The target is an HTH lysR-type domain-containing protein from Alphaproteobacteria.

Target sequence: MQIRHLSFFVTLAQEKHFGRAARACGVSQPTLSSAIQKLEKDLDAQLIERGQSFRGLTTDGIKVLAWGKRILDNYDLLRADLRVTCSDRKVRQRSGIQSGPLSQDHVKSPEL

Starting antibody Fv, numbered sequentially along each chain (H: marks heavy, L: light, and target residues have no prefix): VH: EVQLVQSGAEVKKPGESLKISCKGSGYTFTSFAVHWVRQAPGQRLEWMGSIITYIGKPAYNQKFKDRFVFSLDTSVSTAYLQISSLKAEDTAVYYCAREEPPFETYWGQGTTVTVSS VL: DIQMTQSPSSVSASVGDRVTITCSASQGFIIFVNWYQQKPGKAPKLLIYHGDILYSGVPSRFSGSGSGTDFTLTISSLQPEDFATYYCQYDHQYRWTFGGGTKLEIK

All structures and outcomes here are computed predictions, and no affinity has been measured.

## Candidate 1: H:F103T

H:F103T, in CDR-H3, is expected to help. The phenylalanine lies against I62 and K63, whereas the small, polar threonine makes no lasting contact with the target. Losing contacts does not explain a gain, though it suggests that the ring is dispensable. This candidate becomes the incumbent, the design that the next must beat.

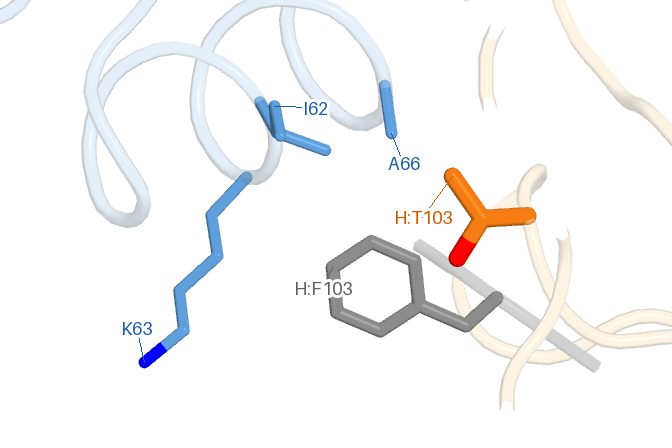
H:F103T near I62, K63 and A66, with the old side chain gray, the new one orange and target residues blue. Here and below, any dashes link polar atoms that lie close in one sampled model; the text follows the consensus of the predictions, so the two can differ.

## Candidate 2: H:I52T, L:F29S, L:H92K, L:Q93Y

Together, H:I52T, L:F29S, L:H92K and L:Q93Y improve predicted binding. In CDR-L3, L:H92 only grazes K69 and D73, while the positively charged L:K92 forms a salt bridge with D73. L:Y93 keeps the glutamine's backbone hydrogen bond to D73 and its packing on D73 and L77, and also rests against D76 and hydrogen-bonds to it.

Elsewhere, H:T52 gives up the isoleucine's contact with L112. L:S29 brushes Q14, where the phenylalanine had no stable contact in the incumbent, and packing on Q14 passes from L:I31 to L:I30. The CDR-L3 additions plausibly explain the gain, but no mutation is isolated. All four are carried forward.

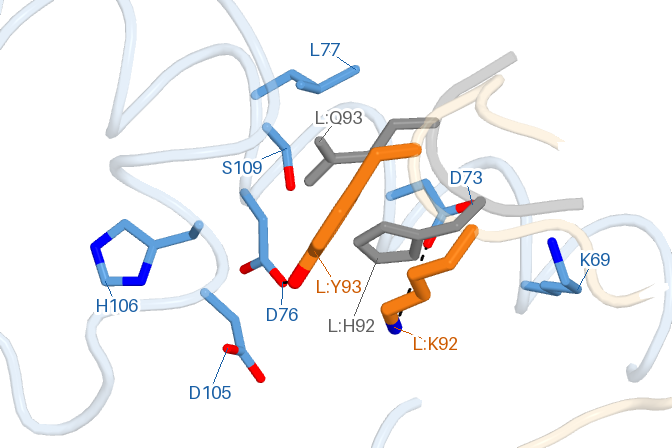
L:Q93Y and L:H92K with K69, D73, D76 and L77.

## Candidate 3: L:Y94N

L:Y94N makes a far poorer predicted binder. The CDR-L3 tyrosine lies across R70, N74 and L77 and hydrogen-bonds to N74, but asparagine only skims R70 and D73. The binder shifts, and L:Y93 loses its hydrogen bond to D76. A short amide probably cannot replace the ring's broad surface, so the tyrosine stays.

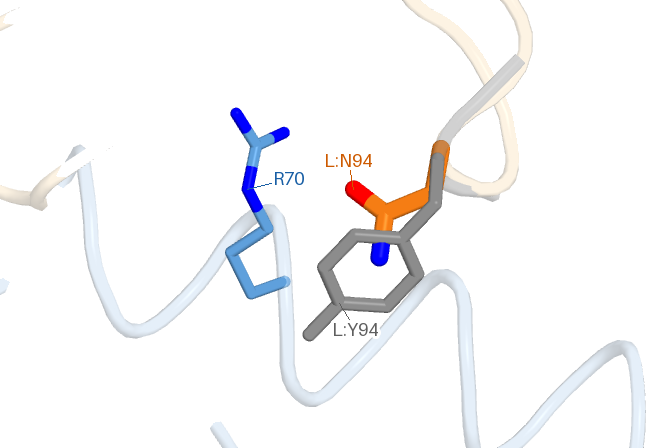
L:Y94N beside R70, with the old binder overlaid on the new pose.

## Candidate 4: H:A59V, H:E99W, L:H50D, L:K92R

The combination of H:A59V, H:E99W, L:H50D and L:K92R comes out far behind in the prediction, with no reliable binding arrangement. Tryptophan cannot reproduce the H:E99 salt bridge to R70, and aspartate puts a negative charge where L:H50 rests on L65 and A66. The other mutations look milder: arginine preserves the charge facing D73, and H:A59 only grazes P110. Blame cannot be apportioned, and none is kept.

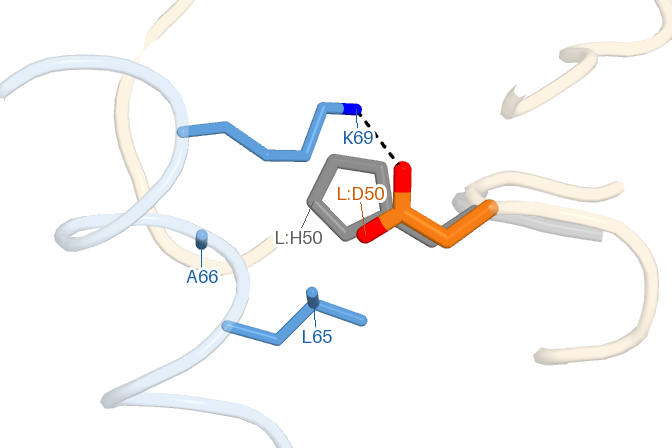
L:H50D with L65, A66 and K69.

## Candidate 5: L:S29F

Restoring the original CDR-L1 residue with L:S29F is expected to hurt badly. The serine makes only glancing contact with Q14, yet the variant cannot be placed confidently on the target. The contacts do not explain this. Earlier designs accommodate phenylalanine here, so its effect may depend on the other mutations from candidate 2. Serine is retained.

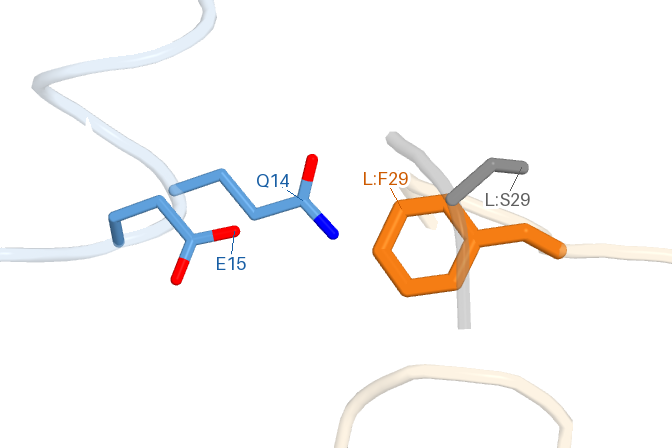
L:S29F near Q14 and E15.

## Candidate 6: L:I53L

With L:I53L, in CDR-L2, predicted binding is essentially unchanged. Both side chains sit against I62, as might be expected of hydrophobic isomers. The pose moves and H:P102 loses its contact with W67, with no evident net cost. The incumbent keeps its isoleucine.

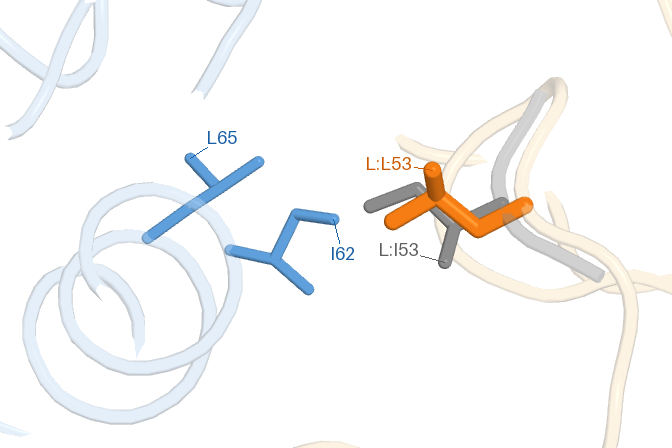
L:I53L alongside I62 and L65.

## Candidate 7: L:I31H, L:H50N, L:K92D, L:R95L

Predicted binding is sharply reduced by L:I31H, L:H50N, L:K92D and L:R95L, and no dependable complex emerges. L:K92D replaces the salt-bridge partner of D73 with a like charge, a plausible source of repulsion. The set also alters L:I31, which has a backbone hydrogen bond to Q14, and removes the L:H50 ring from L65 and A66. L:R95 has no persistent target contact. The effects cannot be separated, and all four are dropped.

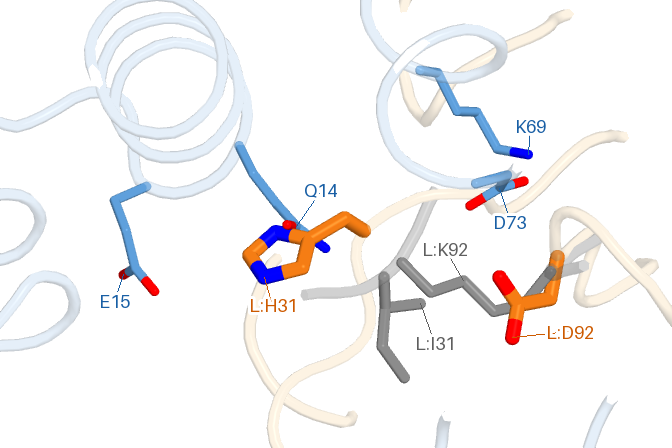
L:K92D and L:I31H overlaid on the earlier pose, with Q14, E15, K69 and D73.

## Candidate 8: L:Y94H

L:Y94H comes out behind in the prediction, though less severely than asparagine. Histidine preserves the hydrogen bond to N74 but loses the packing on R70, N74 and L77. Taken together, the two variants suggest that the hydrogen bond is useful and that tyrosine's larger ring adds something more. The incumbent stands.

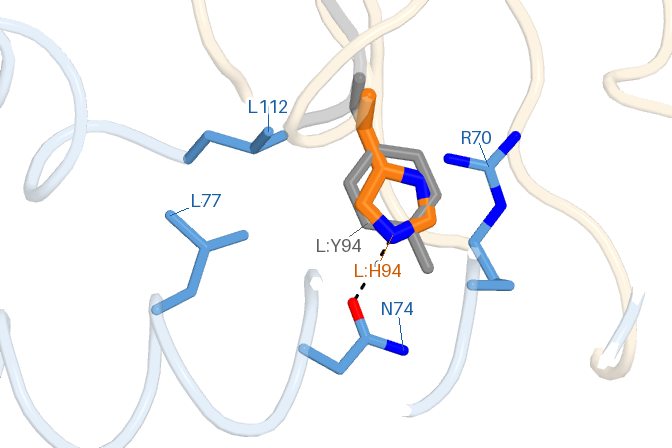
L:Y94H with R70, N74, L77 and L112.

## Candidate 9: L:I31G

L:I31G is expected to hurt greatly, and the model finds no trustworthy placement for it. The isoleucine engages Q14 through a backbone hydrogen bond, which glycine could in principle still make. Glycine is much more flexible than a β-branched residue, however, and may loosen CDR-L1. The mutation is discarded.

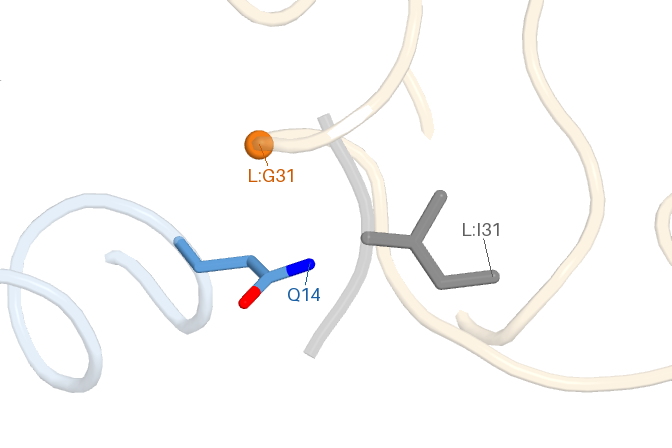
L:I31G near Q14, overlaid on the earlier pose.

## Candidate 10: H:P102Y, L:S29Q, L:H50D, L:D91Q

H:P102Y, L:S29Q, L:H50D and L:D91Q yield a much poorer predicted binder whose position on the target is uncertain. Neutral glutamine cannot replace the L:D91 salt bridge to R70. Tyrosine adds bulk where the compact H:P102 meets A66 and W67, aspartate again displaces L:H50 from L65 and A66, and L:S29Q lengthens a side chain beside Q14. Any of these could contribute, and none goes forward.

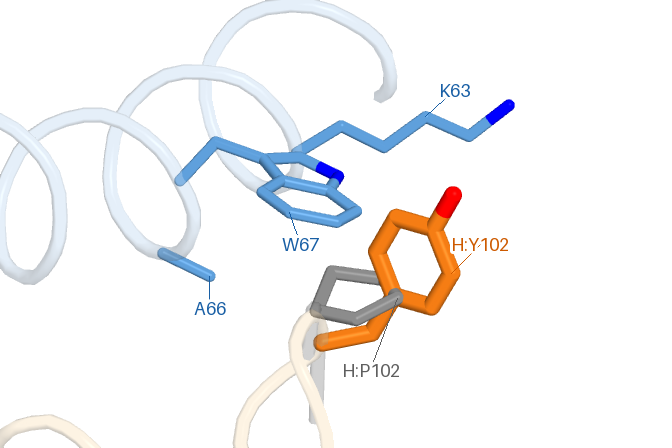
H:P102Y overlaid on the earlier pose, with K63, A66 and W67.

## Candidate 11: L:D91M

On its own, L:D91M reduces predicted binding drastically and leaves no convincing pose. The CDR-L3 aspartate has a backbone hydrogen bond to K69 and a salt bridge to R70. Methionine is longer and uncharged, so it probably suits this basic stretch of helix poorly. Aspartate remains.

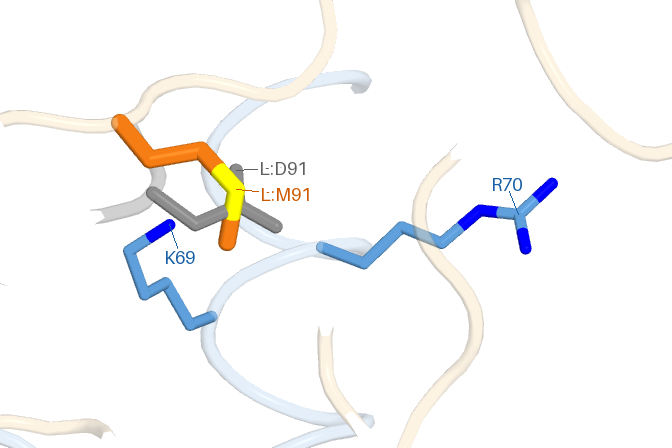
L:D91M next to K69 and R70.

## Candidate 12: L:F32W

L:F32W, in CDR-L1, gives a better predicted binder. Phenylalanine touches V10, Q14, L65 and K69, while tryptophan, in a shifted pose, keeps only K69. L:I31 takes over packing on Q14 from L:I30 but loses its backbone hydrogen bond, and the salt bridge from L:K92 to D73 disappears. The broad indole may suit the lysine's long side chain, but the contacts do not account for the gain. This is the new incumbent.

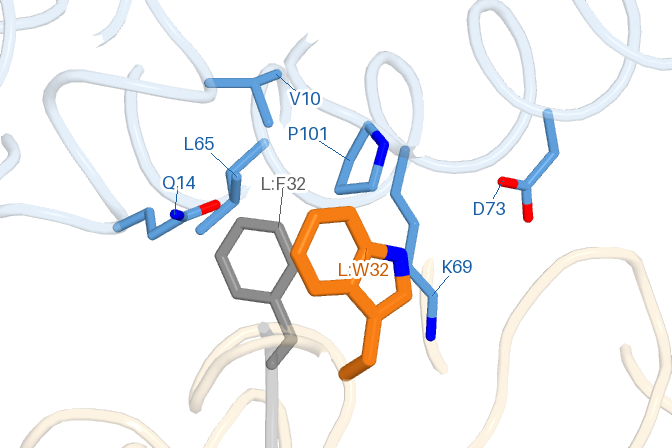
L:F32W among V10, Q14, L65, K69 and D73.

## Candidate 13: H:P101S

H:P101S comes out ahead in the prediction. Proline rests on W67, which serine hardly reaches. As the binder resettles, neighboring H:P102 gains contact with A66 and R70, L:W32 reaches V10, and L:H50 leaves L65. Relaxing proline's backbone constraint may let CDR-H3 seat better against the helix. The serine joins the incumbent.

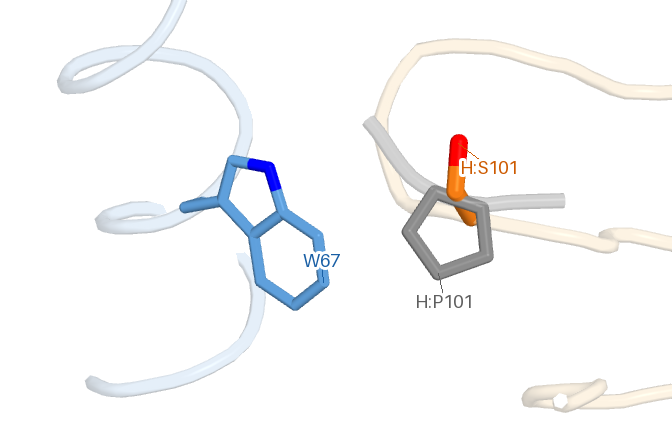
H:P101S beside W67.

## Candidate 14: H:K57N, H:P102R, L:D52R, L:Y94K

Predicted binding falls steeply with H:K57N, H:P102R, L:D52R and L:Y94K, and the complex cannot be modelled with confidence. L:D52R reverses the charge that pairs with K16. H:P102R and L:Y94K swap packing residues for positive charges near R70, itself positive. H:K57 has no regular target contact. Repulsion is a reasonable guess, although no mutation can be singled out, and the set is rejected.

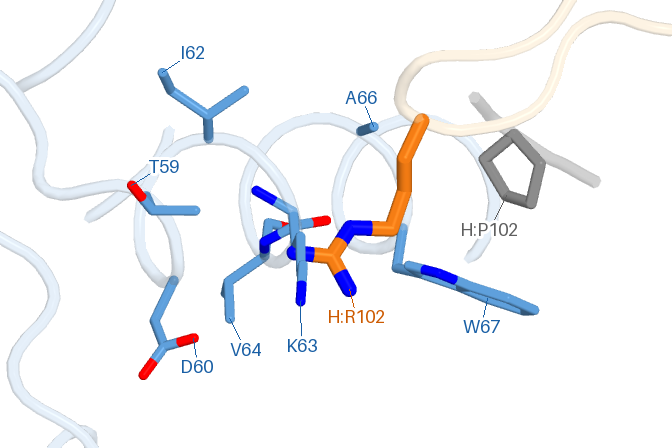
H:P102R overlaid on the earlier pose, with I62, K63, A66 and W67.

## Candidate 15: L:H50W

L:H50W is a far poorer predicted binder. The CDR-L2 histidine fits against A66 and K69, but tryptophan retains only A66. The pose shifts, costing the packing of H:P102 on R70, L:D91 on K69 and L:K92 on D73. The larger ring may push neighboring loops away from the helix. Histidine stays.

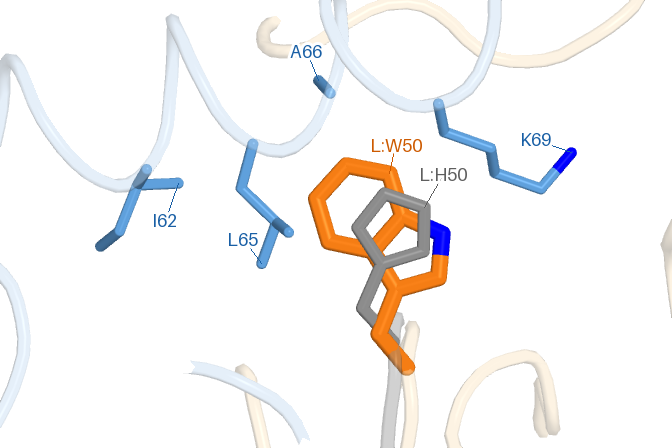
L:H50W with I62, L65, A66 and K69.

## Candidate 16: L:D91W

L:D91W is expected to hurt severely, with no credible bound arrangement. In this incumbent, the aspartate forms salt bridges with both K69 and R70, besides packing on K69 and making a backbone hydrogen bond to it. Tryptophan, like methionine, removes the charge and adds bulk, and either change could be responsible. It is not adopted.

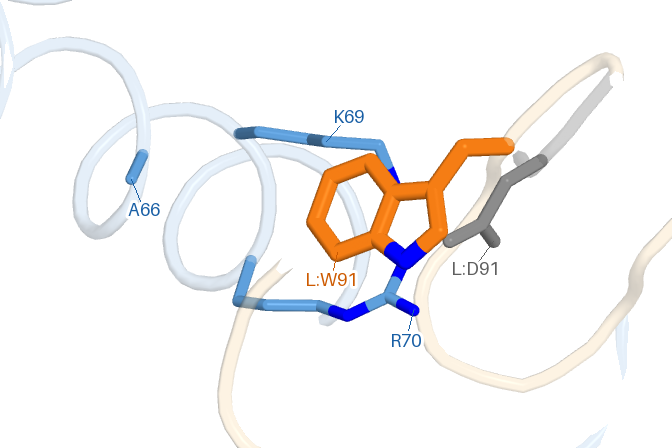
L:D91W overlaid on the earlier pose, with A66, K69 and R70.

## What the predictions favor

Candidate 13 is the best design overall, with a confidently modelled interface and much better predicted binding than the start. It carries H:I52T, H:P101S, H:F103T, L:F29S, L:F32W, L:H92K and L:Q93Y.

Final sequence: VH: EVQLVQSGAEVKKPGESLKISCKGSGYTFTSFAVHWVRQAPGQRLEWMGSITTYIGKPAYNQKFKDRFVFSLDTSVSTAYLQISSLKAEDTAVYYCAREESPTETYWGQGTTVTVSS VL: DIQMTQSPSSVSASVGDRVTITCSASQGSIIWVNWYQQKPGKAPKLLIYHGDILYSGVPSRFSGSGSGTDFTLTISSLQPEDFATYYCQYDKYYRWTFGGGTKLEIK

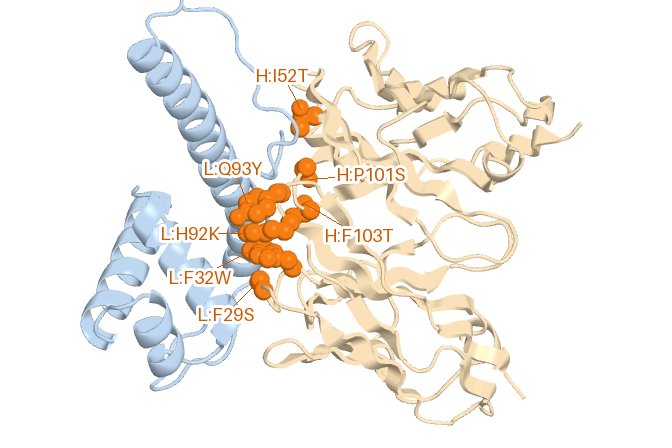
The final complex, with the target pale blue, the binder pale orange and side chains that differ from the start as orange spheres.

The predictions favor a binder that matches the charges along the target's helical surface from I62 to L77. The acidic L:D91 meets K69 and R70, H:E99 also pairs with R70, and L:D52 pairs with K16 in a nearby loop. The basic L:K92, whose salt bridge is present again in the final model, faces D73. Of these positions, only L:D91 is tested alone.

Aromatic side chains supply much of the packing. L:Y94 covers R70, N74 and L77, L:Y93 covers D73, D76, L77 and P110, and each uses a hydrogen bond as well. L:W32 lies against V10, L65 and K69, and H:F32 against W67 and R70. Around A66, the favored residues are the more compact L:H50 and H:P102, the latter flanked by a small serine and threonine. Either isoleucine or leucine serves at position L:53, opposite I62.

The predictions argue against bulky, uncharged replacements for L:D91, smaller polar replacements for L:Y94, tryptophan in place of L:H50, glycine in place of L:I31 and, in this background, phenylalanine in place of L:S29. Placing like charges opposite K16, R70 or D73 also looks unfavorable, although that evidence comes only from combined mutations.